Scientist: The target is an AgmX/PglI C-terminal domain-containing protein from Sandaracinus amylolyticus: MLALALALVSLARADVPPPRPWYALVVREVRVVEAHAPTEDRDRAVLDVHRAMAGFVERVERCARDHGAGAEQGIVRARVRFDRSELPTRTSVVESTLGSAHRACVAEVLPSLAMRPAPRGDVTLDVVIASERRFAW

The starting nanobody, numbered sequentially along its chain: EVQLVESGGGLVQAGGSLRLSCAASGSISGFSVRRWYRQAPGKQRELVASINSLGDTHYVDSVKGRFTISRDNAENTLYLQMNSLKPEDTAVYYCWDLDLTDDDEDYWGQGTQVTVSS

Predicted starting complex, target first:
């Protein structure tokens, strides 16, 4: 009978398609690590970097895809220093659990994070970016 | 080791143009960020323009629309086209390179003088 055949095949999966995972980069953290600059400059650095981060993660995703990155979950922890400059004067990837394409692309795009106007001293930030699993519906 | 040598500076009247070049010795990796900085007498060194290997550019507001940064990877050369020059553009201009294969290594040129007379 039609009902038995449908019950055996579809009971565990009735009319709900399985979620299809994809991965998106998101900003987990932007935090001042060290500053020798007025308080308003350090507070503004966090805001400016957060404001820039949507464009930053999109560019990292495109770069990583172009360099053959697959679907993967993980983080990149980066450090950025603004020393009297509206662009970083020093950048580094402190830690990465993502593959080499993601790591290299973060390093490439990191120096383009901007702070406007430039700080009147130096400000160092940690930035944590995660590749997180999402589901399409 | 990378050595950077600037050229193309000089004296020019306000409204004029100059093109600065920065030749790099040695091989520059495909993952690098290159910039121009300047230092006017009595002032701290300031960013002018930046370009990365993806083709993204950045200009400080005071030069936006007047200056154009570009790079020629085959010739290992960085350029700064400076148009509509003003007396406040007078400074020593420095080439800067960050090698992203080693995030902690950056290189500076010796500088070239640009003087804009009114």
């Amino acid at each position: 009978m039609l009902a038995l055949a449908l019950a055996l095949v579809s009971l565990a999966r009735a009319d709900v398609p399985p979620p299809r995972p994809w991965y998106a980069l998101v900003v987990r953290e932007v935090r001042v690590v060290e500053a020798h600059a007025p308080t308003e400059d350090r507070d503004r650095a966090v805001l400016d970097v957060h404001r820039a981060m949507a464009g930053f993660v999109e560019r990292v995703e495109r770069c990583a895809r172009d360099h053959g990155a697959g679907a993967e979950q993980g983080i990149v922890r980066a450090r950025v220093r603004f020393d009297r400059s509206e662009l970083p004067t020093r950048t580094s990837v402190v830690e990465s659990t993502l593959g080499s394409a993601h790591r290299a692309c973060v390093a490439e795009v990191l120096p383009s994070l901007a702070m406007r106007p430039a700080p009147r001293g130096d400000v160092t930030l940690d930035v944590v970016i995660a590749s997180e699993r999402r589901f399409a519906w | 080791e990378v050595q950077l040598v600037e050229s193309g500076g000089g004296l020019v009247q306000a409204g004029g143009s100059l093109r600065l070049s920065c030749a790099a010795s040695g091989s520059i990796s495909g993952f690098s960020v290159r910039r121009w900085y300047r230092q006017a007498p009595g002032k701290q060194r300031e960013l002018v323009a930046s370009i990365n290997s993806l083709g993204d550019t950045h200009y400080v507001d005071s030069v936006k629309g007047r200056f154009t940064i570009s790079r020629d990877n085959a010739e290992n050369t960085l350029y700064l086209q400076m148009n509509s020059l003003k007396p406040e553009d007078t400074a020593v201009y420095y080439c800067w390179d960050l090698d992203l294969t080693d995030d902690d290594e950056d290189y500076w040129g010796q500088g070239t003088q640009v003087t804009v007379s009114s």

Colleague: All structures and outcomes here are computed, not measured, so real binding may differ.

Scientist: The binder's Arg35, in CDR1, rests against target Leu87 and hydrogen-bonds to the backbone of Pro88 and Pro111. Tell me plainly whether Arg35Lys helps or harms predicted binding.

Colleague: It harms it badly, and the model cannot place the mutant reliably. Lysine keeps the charge, but probably cannot bridge those backbone sites as arginine's broad guanidinium group does.

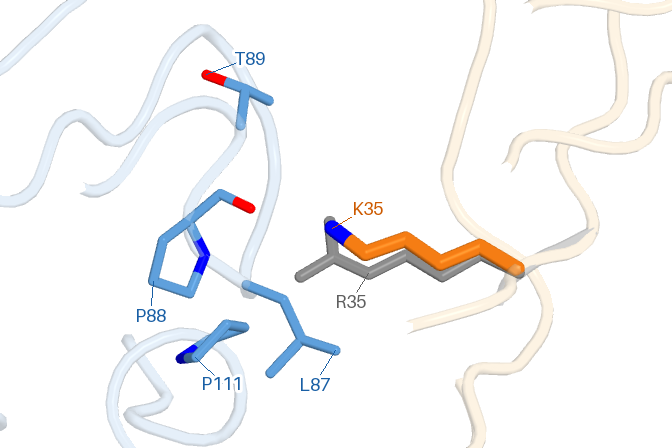
Arg35Lys laid onto the earlier pose near target Leu87, Pro88 and Pro111, with the old side chain gray, the new one orange and target residues blue. Here and below, any dashes link polar atoms that lie close in one sampled model; the discussion ignores those that don't recur across predictions.

Scientist: In CDR2, Asp56 forms a salt bridge with target Arg59; in CDR3, Leu100 touches target Glu108. I claim Asp56Glu/Leu100Met is a better predicted binder than the incumbent, our starting design. Do you agree?

Colleague: I disagree; it is predicted to bind worse. Glu56 keeps the salt bridge but packs less against Arg59, while Met100 moves to target Ala107 and Pro111. Either edit could be responsible.

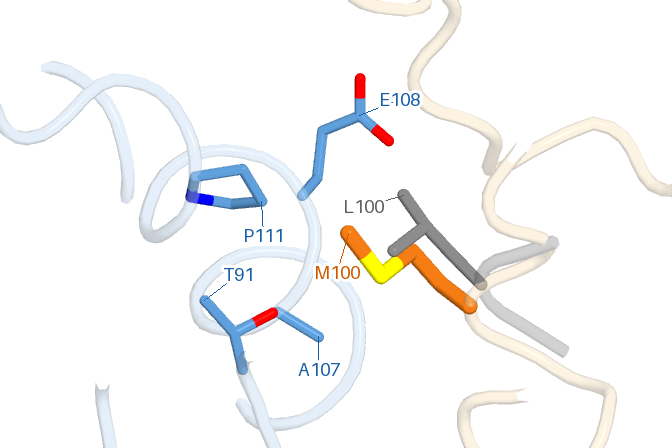
Leu100Met near target Ala107, Glu108 and Pro111.

Scientist: Leu54 in CDR2 also leans on target Glu108. Would Leu54Val be expected to outcompete the incumbent?

Colleague: No, it would plausibly lose, and no dependable pose emerges. Valine may be too short to reach that helix.

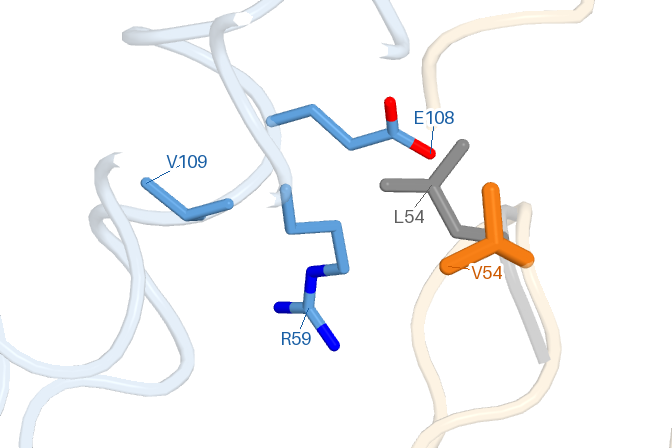
Leu54Val near target Arg59, Glu108 and Val109.

Scientist: Take Leu100 again, with its contact to target Glu108. Does Leu100Val compromise predicted binding?

Colleague: It strengthens it, and this mutant becomes the incumbent. Val100 touches both Ala107 and Glu108. The binder's Asn52 also gains a hydrogen bond to target Ser112, and its Asp103 a salt bridge to target Arg103. A compact side chain may let the loop sit closer to the helix.

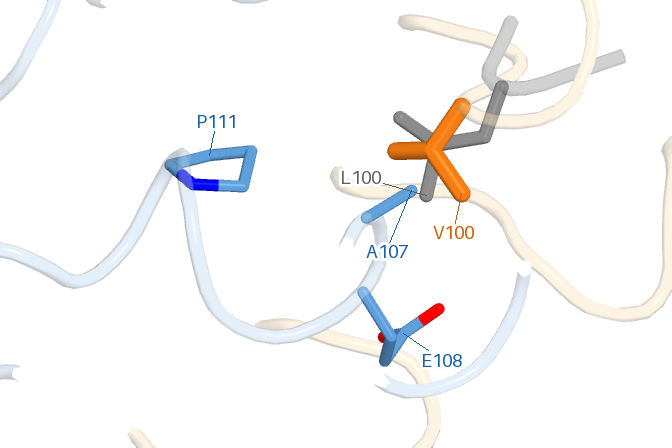
Leu100Val beside target Ala107, Glu108 and Pro111.

Scientist: His58 in CDR2 hydrogen-bonds to target Glu86 and lies against it and Leu87. Does His58Tyr help or harm in the prediction?

Colleague: It helps, so we carry it forward. Tyr58 hydrogen-bonds to both Glu86 and Arg116 and packs against Leu87 and Ala114, probably thanks to its longer reach. The binder's Tyr37 gains a hydrogen bond to target Ser85, and its Trp96 meets target Thr89. The Asn52 bond goes, as do the contacts of binder Phe31 with target His67 and Ala104.

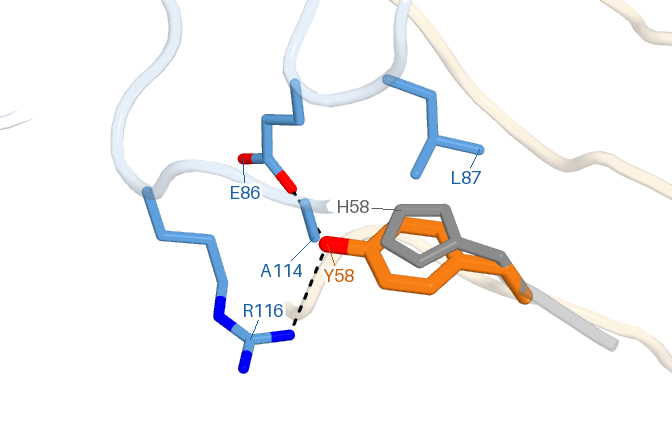
His58Tyr among target Glu86, Leu87, Ala114 and Arg116.

Scientist: Tyr58Phe removes the hydroxyl that bonds to target Glu86 and Arg116. Suppose I claim it binds better than the incumbent.

Colleague: I disagree; it is predicted to bind far worse. The ring still touches Glu86, Leu87 and Ala114, but both hydrogen bonds vanish, along with the Tyr37 and Trp96 contacts. Ring packing alone seems insufficient.

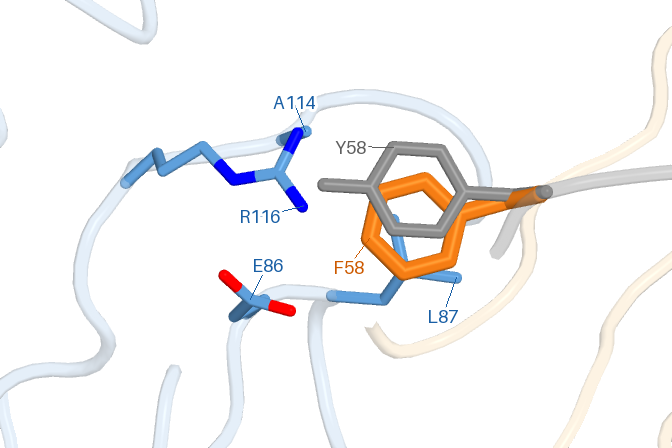
Tyr58Phe among target Glu86, Leu87, Ala114 and Arg116.

Scientist: Tyr58Ala also removes the ring lying on target Leu87 and Ala114. Would that mutant outcompete the incumbent?

Colleague: No, it is expected to lose by a wide margin. Ala58 touches only Leu87, the binder shifts, and Arg35 loses its own packing there. Tyrosine appears to help position its neighbors.

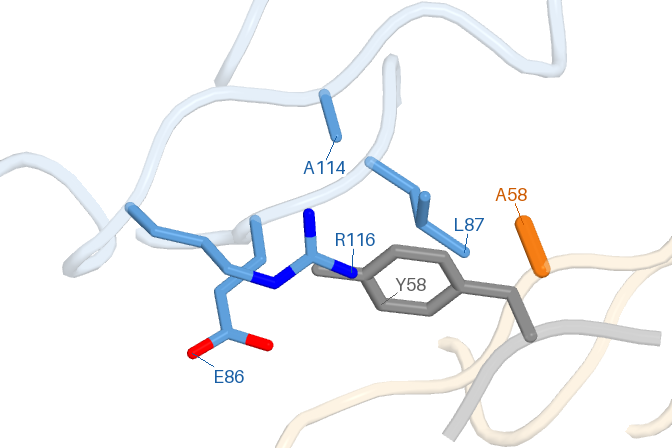
Tyr58Ala with target Glu86, Leu87, Ala114 and Arg116.

Scientist: Return to Arg35, which bonds to the target backbone at Pro88 and Pro111. Tell me if Arg35Tyr compromises binding.

Colleague: Yes, predicted binding is severely compromised, with no trustworthy placement. Tyrosine offers bulk and one hydroxyl, but, like lysine, probably cannot reproduce arginine's spread of hydrogen-bond donors.

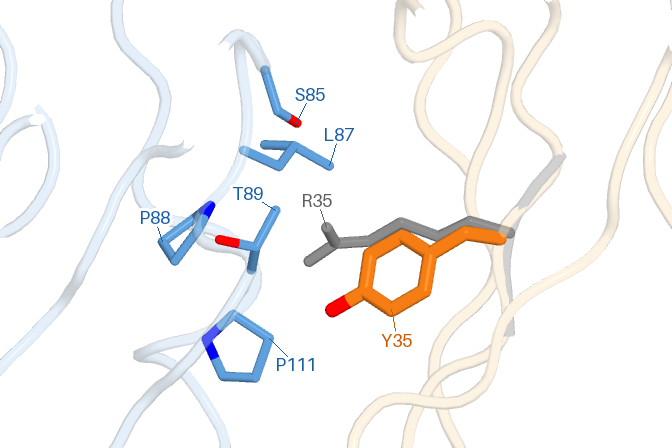
Arg35Tyr laid onto the earlier pose near target Leu87, Pro88 and Pro111.

Scientist: Tyr58 bonds to an acid and a base, target Glu86 and Arg116. Plainly, does Tyr58Glu help or harm?

Colleague: It harms predicted binding greatly. Glu58 makes a salt bridge with Arg116 and touches Leu87 and Ser112, but loses Glu86 and Ala114. The binder shifts, and its Leu54 leaves target Glu108. Repulsion from Glu86 and the missing ring may outweigh the new charge pair.

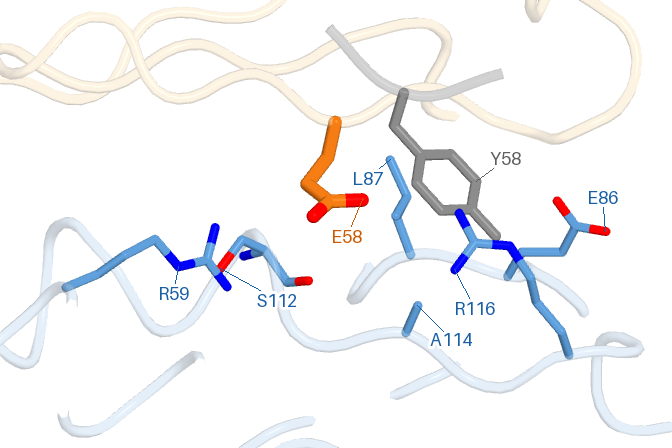
Tyr58Glu near target Glu86, Leu87, Ser112 and Arg116.

Scientist: Arg35 and Tyr58 both rest on target Leu87 and supply hydrogen bonds nearby. My claim is that Arg35Lys/Tyr58Pro beats the incumbent. Agree?

Colleague: No, it is predicted to bind much worse, and the model finds no convincing arrangement. Lys35 was already damaging alone in the starting design, so proline's share is unknown.

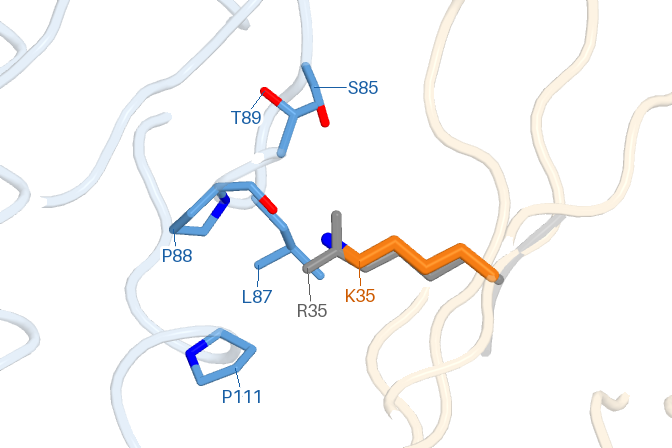
Arg35Lys laid onto the earlier pose near target Ser85, Leu87, Pro88 and Pro111.

Scientist: Asp102 in CDR3 has no consistent contact with the target. Would Asp102Gln outcompete the incumbent?

Colleague: No, it is expected to lose heavily. Gln102 makes no lasting contact either, so contacts don't explain this. The aspartate might shape the loop or attract nearby target arginines from a distance.

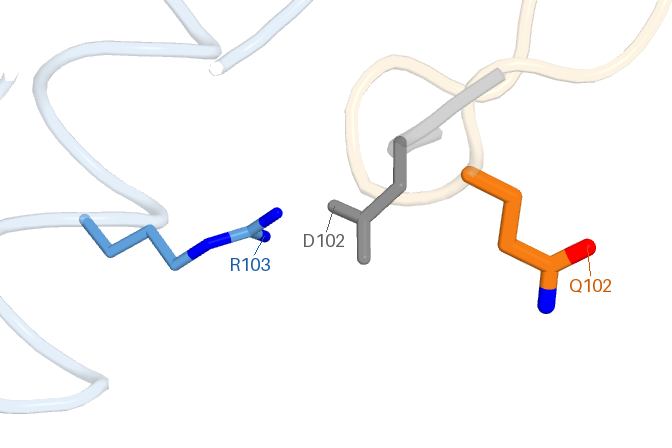
Asp102Gln with target Arg103.

Scientist: Asp56 pairs with target Arg59. Does Asp56Leu compromise binding?

Colleague: Yes, predicted binding weakens. Leu56 lies against Arg59, but that nonpolar contact apparently cannot replace the salt bridge.

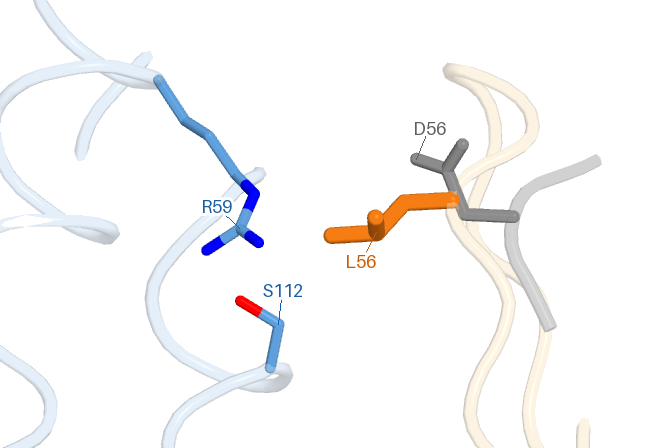
Asp56Leu near target Arg59 and Ser112.

Scientist: Val33 in CDR1 sits on target Pro111, and Asp56 still pairs with target Arg59. Does Val33Thr/Asp56Asn help or harm?

Colleague: It does great harm in the prediction. Thr33 stays on Pro111, but Asn56 lets go of Arg59, and the binder's Tyr37 and Trp96 lose their contacts. The missing charge is a plausible cause, though a hydroxyl against the nonpolar proline could also cost something.

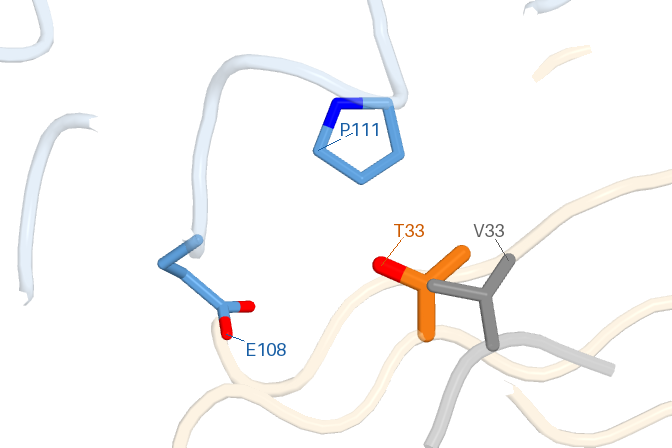
Val33Thr beside target Glu108 and Pro111.

Scientist: Asp104 in CDR3 touches target Arg90 and Thr91, forming a salt bridge with the arginine, while Tyr58 bonds to target Glu86 and Arg116. I claim Tyr58Glu/Asp104Phe is the better binder. Your view?

Colleague: I disagree; it is predicted to be far worse and has no reliable pose. Glu58 alone was already very costly, so this says little about phenylalanine.

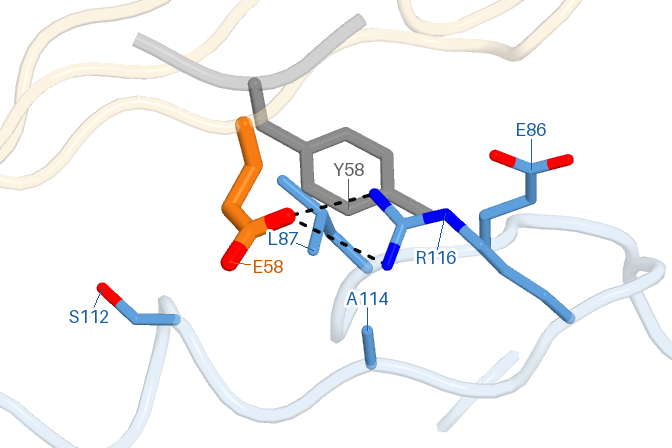
Tyr58Glu near target Glu86, Leu87, Ala114 and Arg116.

Scientist: Consider Asp104 by itself, paired with target Arg90. Would Asp104Leu outcompete the incumbent?

Colleague: No, it is expected to fall far behind. Leu104 only grazes Arg90, and both the salt bridge and the Thr91 contact disappear. This part of the target's strand seems to favor an acidic partner.

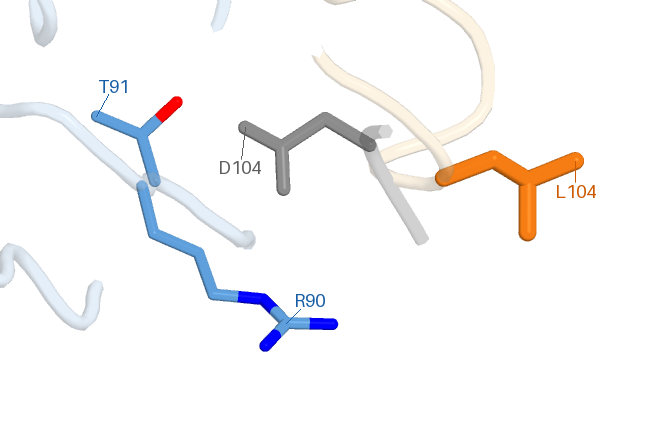
Asp104Leu beside target Arg90 and Thr91.

Scientist: Also in CDR3, Leu98 just brushes target Thr91, and Thr101 has no regular partner. Tell me if Leu98Tyr/Thr101Tyr compromises binding.

Colleague: It doesn't; predicted binding strengthens, making this the incumbent. Tyr98 packs against Arg90 and hydrogen-bonds to the Thr91 backbone. Tyr101 covers target Ala104 and Ala107, bonding to the Ala104 backbone and to Glu108. The binder's Asn52 regains target Ser112, while its Val60 and Asp106 meet target Glu86 and Arg90, respectively. Both tyrosines plausibly fill underused space, but their contributions can't be separated.

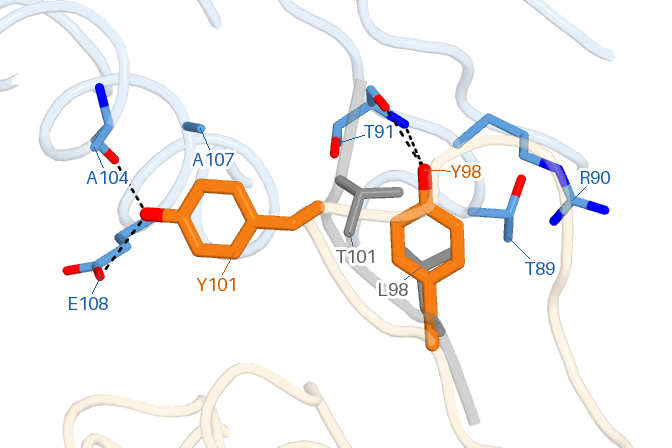
Leu98Tyr/Thr101Tyr near target Arg90, Thr91, Ala104, Ala107 and Glu108.

Scientist: In this incumbent, Tyr58 hydrogen-bonds to target Glu86 and packs against it, Leu87 and Ala114. Does Tyr58Glu help or harm here?

Colleague: It harms predicted binding, though by a smaller margin than before. Glu58 again pairs with Arg116 and touches Leu87, but gives up Glu86 and Ala114, and binder Val60 also leaves Glu86. The added CDR3 contacts may cushion the loss.

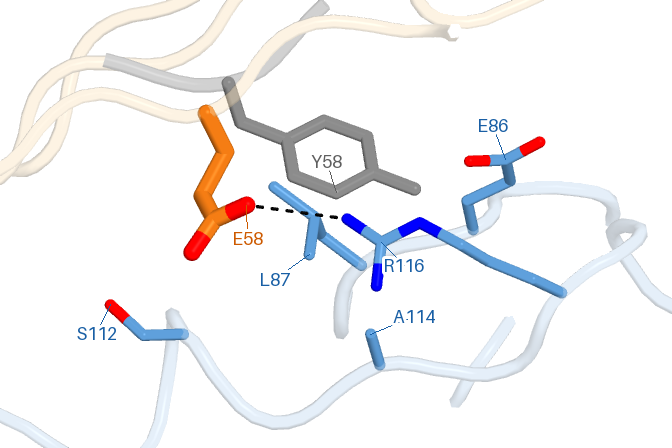
Tyr58Glu among target Glu86, Leu87, Ala114 and Arg116.

Scientist: Which design comes out best overall?

Colleague: The one carrying His58Tyr/Leu98Tyr/Leu100Val/Thr101Tyr, which has a confidently modelled interface and is predicted to bind far better than the start: EVQLVESGGGLVQAGGSLRLSCAASGSISGFSVRRWYRQAPGKQRELVASINSLGDTYYVDSVKGRFTISRDNAENTLYLQMNSLKPEDTAVYYCWDYDVYDDDEDYWGQGTQVTVSS

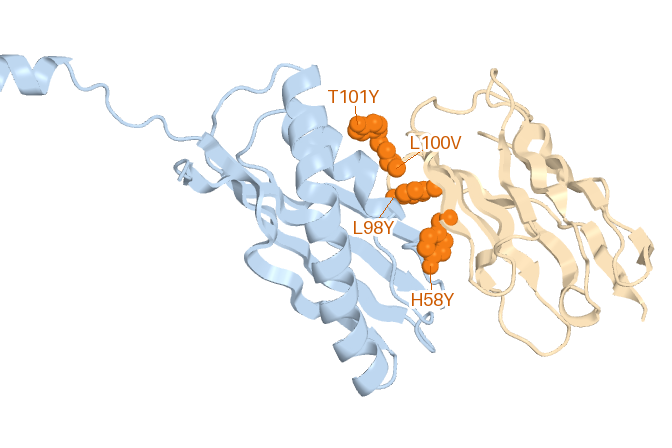
The final complex, with the target pale blue, the binder pale orange and side chains that differ from the start as orange spheres.

Scientist: What does this target want from a binder?

Colleague: The predictions favor two anchors around the target's Leu87: an arginine at binder position 35 to bond with the Pro88 and Pro111 backbone, and a tyrosine at 58 to bond with Glu86 while covering Leu87 and Ala114.

Along the target's Ala104 to Pro111 helix, they favor leucine at 54 and compact valine at 100, which ends up on Pro111 along with Val33. Tyrosines at 98 and 101, taken as a pair, add packing and hydrogen bonds on the strand and helix.

The target's arginines favor acidic partners: Asp56 for Arg59, and CDR3 aspartates near Arg90, where Asp106 makes the final salt bridge. Asp104 and Asp102 look worth keeping too, although both were tested only before the CDR3 tyrosines arrived.

The predictions argue against trading those charges for neutral side chains, shortening Leu54, or placing an acid beside target Glu86. Even similar-looking swaps, such as lysine for Arg35 or phenylalanine for Tyr58, are best avoided when they remove the group that makes the hydrogen bonds.